Changing a minibinder against a Hexamita inflata helicase

The target is an ATP-dependent DNA helicase from Hexamita inflata, possibly just one domain of it.

Target sequence: MNKEELIEVQTAFKAFADKQNTIKLQLVHQLLLALGRPAAKTEIDQQSSAFGQLLTFDQFLTIYNLHGSDLSEELTGSLQPLVTESGIHIAQIRAVVTRFKINLDDDEVNELLREMNSDENGMVQLDKVVGVLMGK

Starting binder sequence: DDDDDEERELFRRGMRLAIAWLIILMQSPLTDEEEEEITEAIEEFEEALEEFENIKDSEDAEKAGPKLFAALYDRLAELKERRRRRRRRR

Computed backbone of the complex, before any changes:
Amino acid sequence: MNKEELIEVQTAFKAFADKQNTIKLQLVHQLLLALGRPAAKTEIDQQSSAFGQLLTFDQFLTIYNLHGSDLSEELTGSLQPLVTESGIHIAQIRAVVTRFKINLDDDEVNELLREMNSDENGMVQLDKVVGVLMGK
Amino acid sequence: DDDDDEERELFRRGMRLAIAWLIILMQSPLTDEEEEEITEAIEEFEEALEEFENIKDSEDAEKAGPKLFAALYDRLAELKERRRRRRRRR
């Protein structure tokens, strides 16, 4: 774990922690998701319960390190088949929104796609798509 | 107006993460049942967000937002794990 990652994890932990710098068992899963570590709640609850109802930062960090893949890496891999030499066409992102009838109005969809900074051909770069969707 | 900005930001983040999860889930074809589960999870989040609008205390709203967000994540992450187990087949 490098210094930047450790600082990010500590900052997120402090946002969830109480005055004694501990996190409630019930919040461990939410904190992992906030750090981009997707995991099943039942698995996290089982792992967390080994430490008790309140976990210290070091105890949380033990669980954090058990879940090595983050959502950004999974998203990047999932988008890779759509990547051409010119990038990813924004229509493919719009199709996801349309397919599942996600309740976004046209202005919200257009704002999302504008943040991806598509070029004149409607192409966006993979890293930009991941960054916009993940809030980085 | 500050409460409106927080709600809009929560909605934006929730929907963007829902889109990200959908892209991840669509790596393989979804069954009709799996599509229904995804649709239901998104609808439940949107309904919960409407209830979020009724929270008047900004501190309570600030604490409630991350929980709504994590709930959506949890639903979609459980679906992803079930799909992964099916592929291992057992």

All structures and outcomes here are computed, so every statement about binding is a prediction rather than a measurement.

Q: The parent sequence, meaning the best design so far, begins as the starting binder. What does L17M do in its first helix, where L17 packs against target M134?

A: Predicted affinity decreases, and the model cannot place the variant with confidence. Methionine is also hydrophobic, so leucine's branched, less flexible shape may be what suits this spot. The change is dropped.

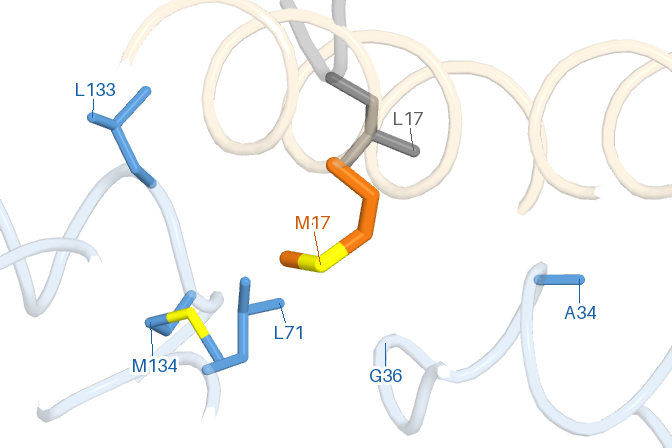
L17M near target G36, L71 and M134, with the old side chain gray, the new one orange and target residues blue. Each close-up shows one of several predicted models, with close polar atoms joined by dashes; a bond that most other predictions lack is treated as absent in the text.

Q: What about L17I with I24K? Binder L17 meets target M134, and binder I24 lies against target L71, E74 and L75.

A: Predicted affinity decreases sharply, with no reliable binding pose. Lysine brings a charge up against target leucines, a plausible cost, but the reshaped position 17 could also contribute. Neither change stays.

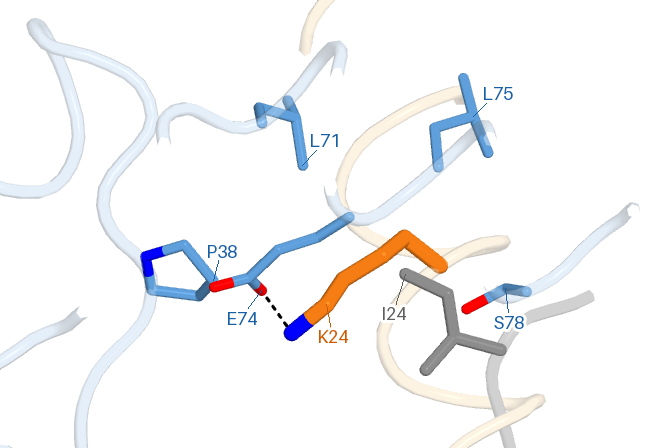
I24K beside target L71, E74, L75 and S78.

Q: Binder A20 rests on target L75, and I38, in the second helix, on target F100. How do A20N and I38T fare together?

A: They bring a large decrease in predicted affinity and are discarded. The complex becomes uncertain. Both put polar groups against hydrophobic target side chains, which is probably unfavorable, though their effects cannot be separated.

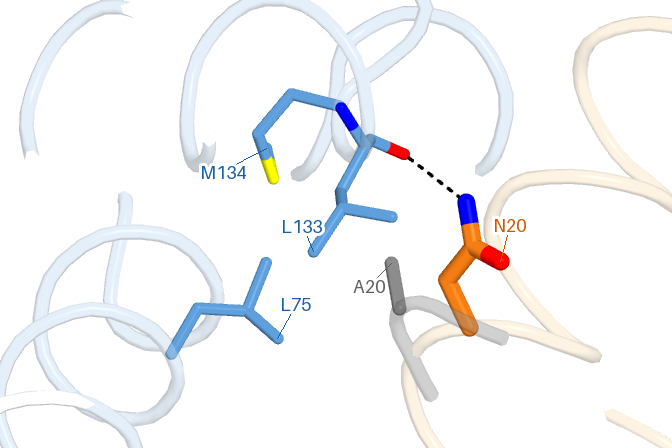
A20N with target L75, L133 and M134.

Q: What follows from R12M and R16A in the first helix? Binder R12 only grazes target E111, while R16 packs against target L112 and L133 and forms a salt bridge with E115.

A: Predicted affinity holds about steady, so the parent sequence stays. Binder M12 reaches target E108, A16 keeps only L133, and binder D74 gains contact with target L33. The salt bridge seems dispensable here, unless the new packing makes up for it.

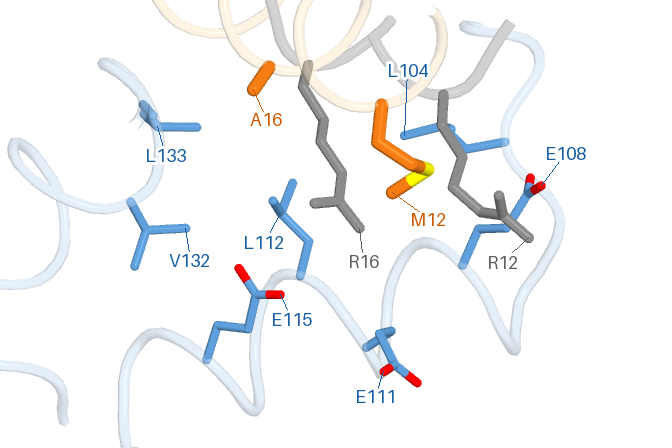
R12M and R16A among target E108, E111, L112, E115 and L133.

Q: Binder L22, in the first helix, sits against target V96, F100 and I102. What happens with L22Q?

A: A decrease in predicted affinity leaves the parent sequence in place. No dependable pose emerges. Glutamine's amide would likely give up water without finding hydrogen-bond partners among these nonpolar side chains.

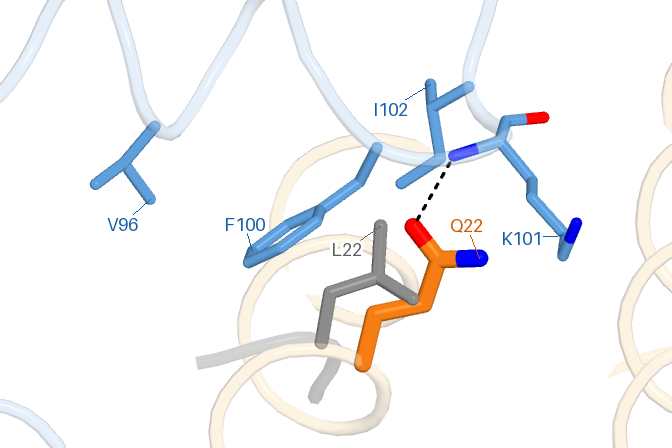
L22Q facing target V96, F100 and I102.

Q: And L22R with A70R, which alters the same contact along with the third helix, where binder A70 touches target Q30?

A: Predicted affinity decreases greatly, and the binder's placement is unresolved. Arginine is a poor chemical match for the hydrophobic patch at position 22 and might crowd position 70, but the trial cannot apportion the loss. Both are set aside.

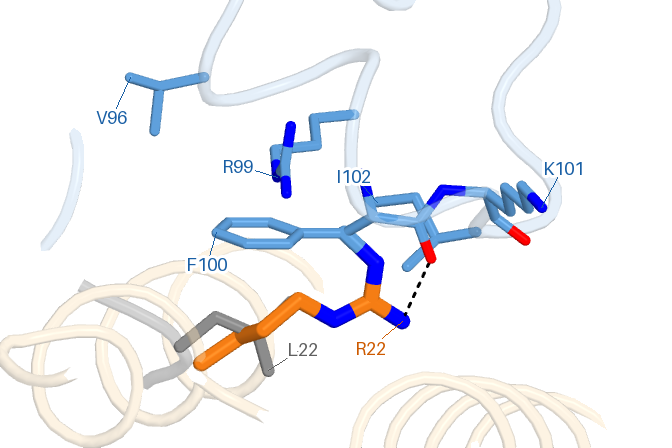
L22R near target V96, R99, F100 and I102.

Q: What do I24W and A70V do, given that binder I24 contacts target L71, E74 and L75, and binder A70 contacts target Q30?

A: The pair decreases predicted affinity and is not kept. The model settles on no convincing pose. Both side chains remain hydrophobic but grow, so crowding at either site is a possible cause.

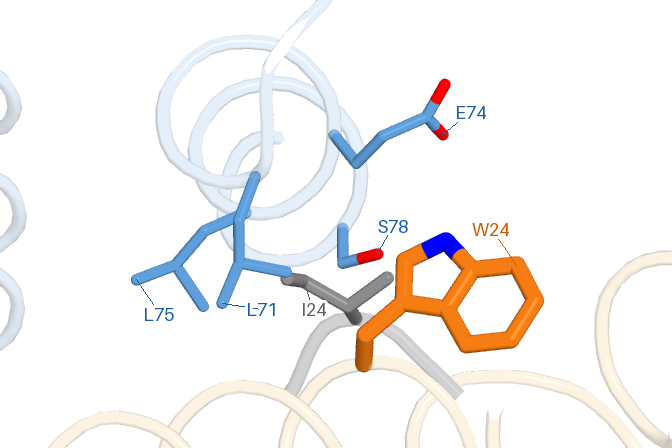
I24W alongside target L71, E74, L75 and S78.

Q: Binder E78, in the third helix, has no lasting contact with the target. What is the effect of E78W?

A: Predicted affinity is essentially unchanged, and the parent sequence remains. Tryptophan finds no stable partner either, although binder D74 picks up target L33. Hydrophobic bulk presumably adds little where it cannot engage the target.

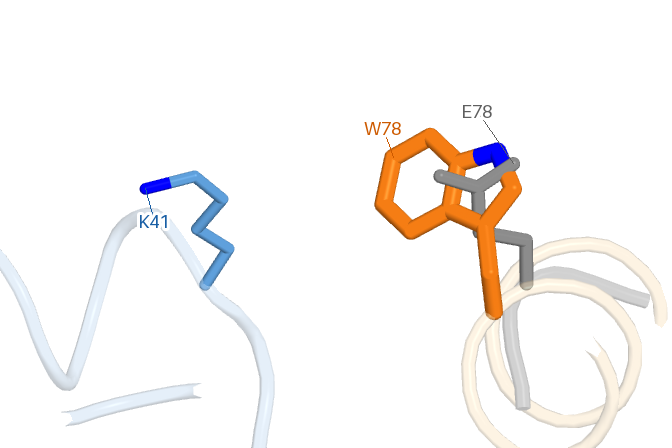
E78W with target K41.

Q: How does I23H fare in the first helix, where binder I23 nestles against target L75, L79 and V96?

A: The result is a steep decrease in predicted affinity, and the change is rejected. With no trustworthy pose, the reason is an inference: histidine's flat, polar ring probably cannot replace isoleucine among these aliphatic side chains.

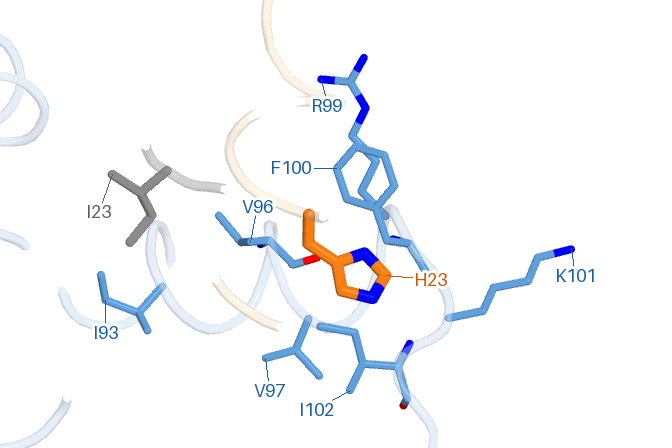
I23H, laid onto the parent sequence's pose, near target V96, V97 and F100.

Q: What does L22D do at the binder's contact with target V96, F100 and I102?

A: Predicted affinity decreases, again without a well-defined complex, and leucine stays. Glutamine, arginine and aspartate have all appeared here in poorer designs, suggesting that the site prefers a nonpolar side chain.

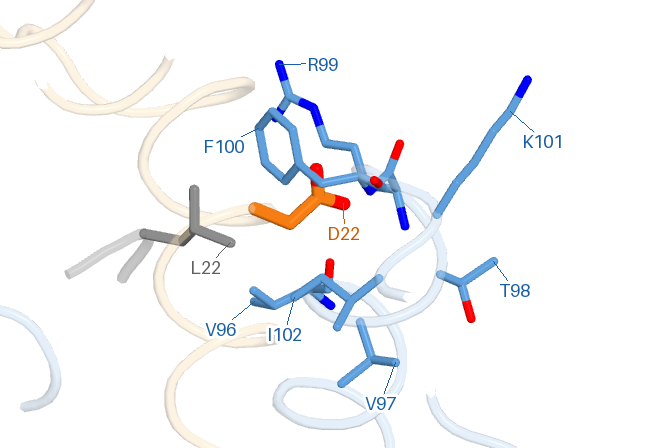
L22D, laid onto the parent sequence's pose, near target V96, F100 and I102.

Q: Binder D4 lies in the loop at the start of the chain and makes no steady target contact. What comes of D4N?

A: Predicted affinity increases greatly, and this variant becomes the parent sequence. N4 makes no steady contact either. Elsewhere, binder L17 gains target G36 and binder K67 gains target F16, while binder F11 loses target L104. Removing a charge from a very acidic stretch might act indirectly, but the contacts do not explain the size of the gain.

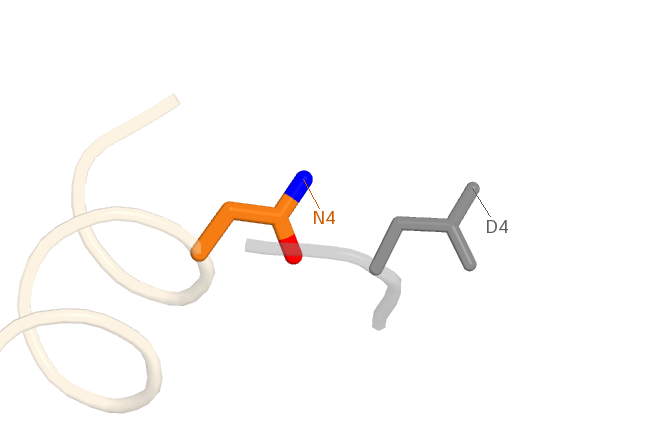
D4N, with the old binder laid onto the new pose and no target residue close enough to draw.

Q: What about R8H with A77L? Binder R8, in the first helix, has no regular target partner, and A77, in the third, packs against target L33.

A: Little changes in predicted affinity, and neither is carried forward. Binder H8 stays uninvolved, while L77 only brushes target H29 and L33. The larger side chain apparently adds no useful packing.

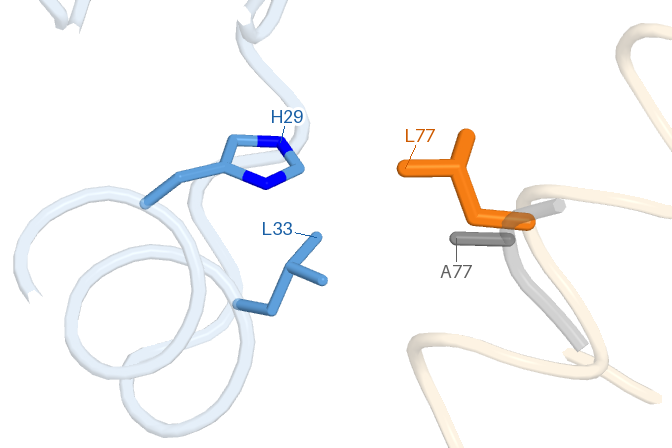
A77L next to target H29 and L33.

Q: How does L17M behave in the current parent sequence, where binder L17 touches target G36 and M134?

A: Predicted affinity decreases sharply, so leucine is retained. Methionine keeps those contacts and adds target L33, but the pose shifts: binder I19 loses target L133, and binder P66 and K67 lose target A15 and F16, respectively. The longer side chain may gain a local contact at the expense of the wider fit.

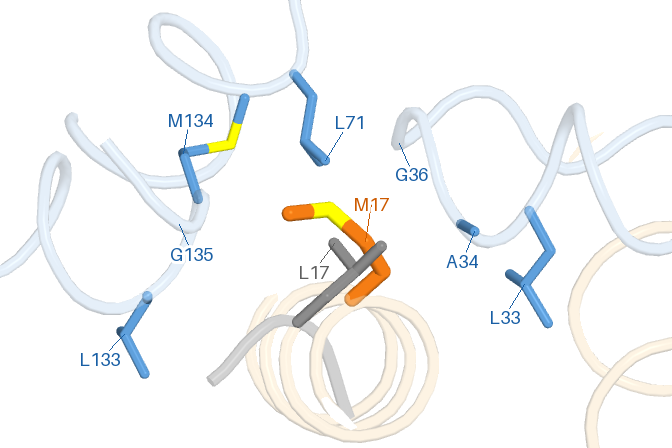
L17M amid target L33, G36, L133 and M134.

Q: What does I24F do alone, at the binder's contact with target L71, E74 and L75?

A: It causes a large decrease in predicted affinity and is dropped. The model gives no assured pose. Alongside the lysine and tryptophan trials, this suggests that the site favors a compact aliphatic side chain, and that hydrophobicity alone is insufficient.

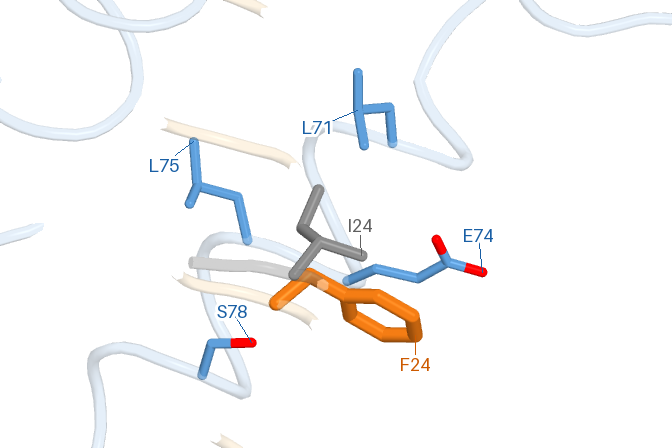
I24F against target L71, E74, L75 and S78.

Q: Binder Y73, in the third helix, covers target L33 and A34. What happens with Y73L?

A: Predicted affinity decreases, so tyrosine stays. Leucine holds on to target L33 but misses A34, and a new hydrogen bond from binder R16 to the backbone of target V132 does not compensate. The broad ring probably covers this surface better.

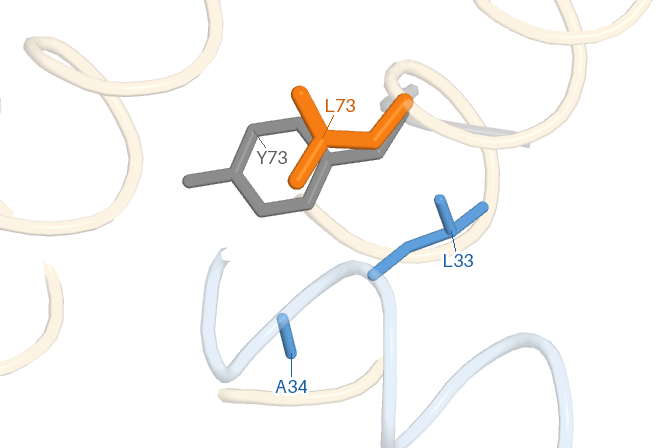
Y73L by target L33 and A34.

Q: What is the effect of R8K, at a first-helix binder position with no steady target contact?

A: There is no appreciable change in predicted affinity, and the parent sequence stands. Lysine keeps the charge and likewise stays out of the interface, consistent with a tolerant position.

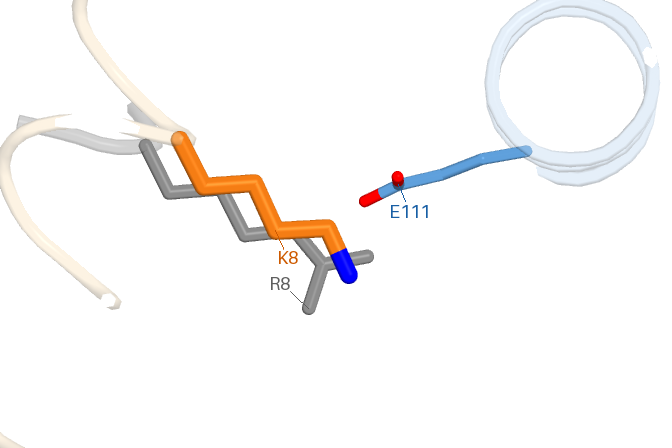
R8K with target E111.

Q: Binder E46, in the second helix, packs against target N103, while R84, in the third, has no persistent target contact. How do E46N and R84K fare?

A: Predicted affinity increases, and both changes join D4N in the parent sequence. Binder N46 forms a hydrogen bond to the backbone of target K101, while K84 has no steady partner. A short, neutral amide may suit this target loop, but neither change is tested alone, so the credit belongs to the pair.

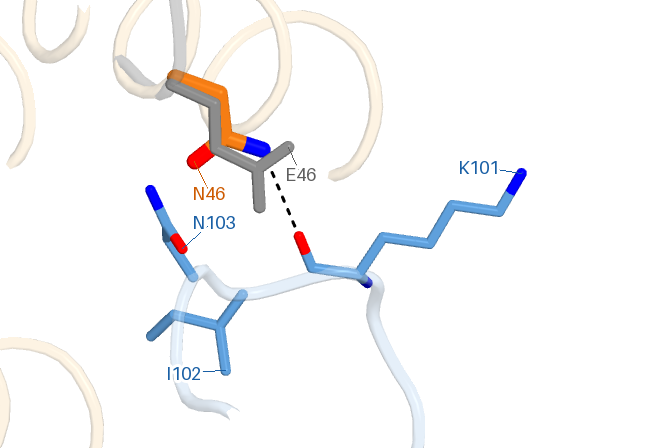
E46N beside target K101, I102 and N103.

Q: What follows from K80Y in the third helix, where binder K80 makes a salt bridge with target E74?

A: Predicted affinity decreases, and lysine is kept. Tyrosine packs against target E74 and hydrogen-bonds to it. Binder R12 gains a salt bridge with target E111, binder N46 gains packing and a backbone hydrogen bond with target N103, and binder D74 loses target L33. The lost charge pairing at position 80 may outweigh the additions.

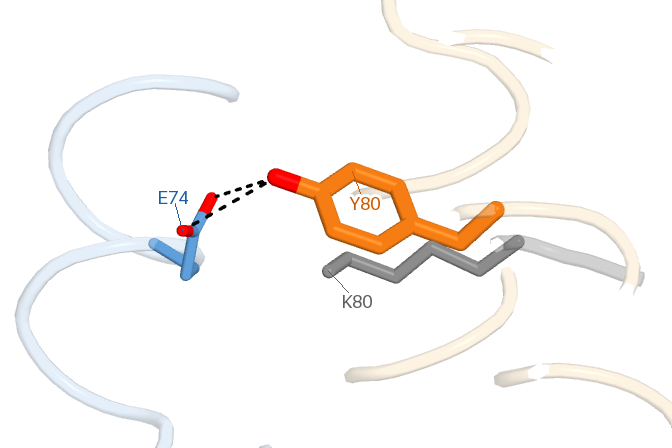
K80Y facing target E74.

Q: Binder R13, in the first helix, forms a salt bridge with target E8. What does R13K do?

A: Predicted affinity stays about level, and the change is not adopted. Lysine makes only marginal contact with target E8, suggesting that this salt bridge contributes little.

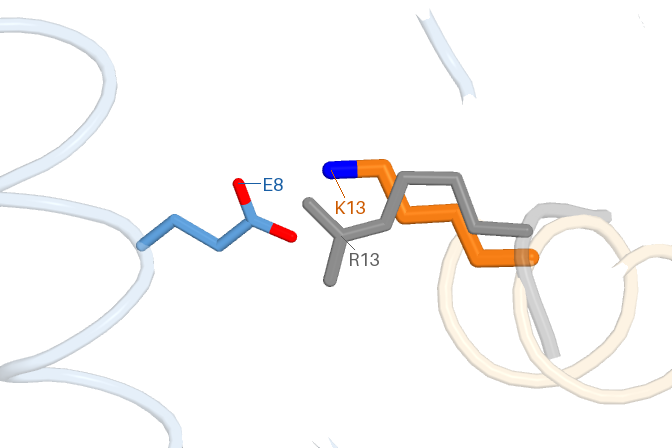
R13K near target E8.

Q: Which design is best overall?

A: The one carrying D4N, E46N and R84K. Its modeled interface is confident, and its predicted affinity is far above that of the starting binder.

Final binder sequence: DDDNDEERELFRRGMRLAIAWLIILMQSPLTDEEEEEITEAIEEFNEALEEFENIKDSEDAEKAGPKLFAALYDRLAELKERRKRRRRRR

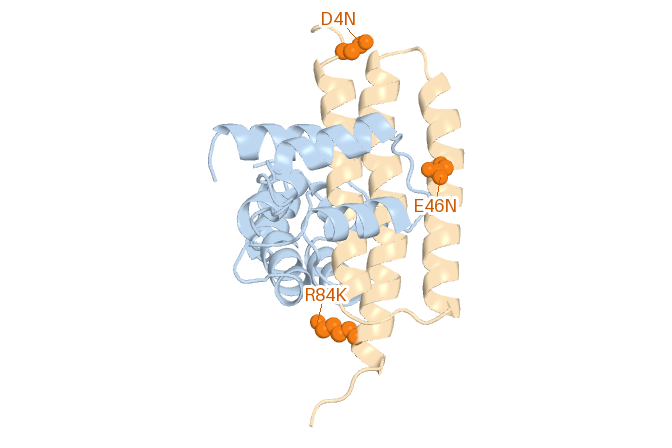
The whole final complex, with the target pale blue, the binder pale orange and side chains that differ from the start as orange spheres.

Q: What does this target want from a binder?

A: The predictions favor a closely fitted hydrophobic face on the binder's first helix: L17 against target G36 and M134, I23 against target L75, L79 and V96, and I24 against target L71, E74 and L75. Branched aliphatic side chains suit these sites. Leucine is also preferred at binder position 22, although it is not among the final model's contacts. Binder A20 on target L75 and I38 on target F100 appear best left nonpolar, and A70 on target Q30 small, though these are changed only in pairs.

Around that core, the predictions favor tyrosine at binder position 73 over target L33 and A34, and a positive charge at 80 facing target E74. They also favor asparagine at 4, for unclear reasons, and asparagine at 46, by the target K101 backbone, together with lysine at 84. Binder positions 8, 12, 13, 16, 77 and 78 tolerate the changes tried. The models argue against polar or charged groups in the hydrophobic core, methionine at 17, aromatic rings at 24, and assuming that a new contact means a better overall fit.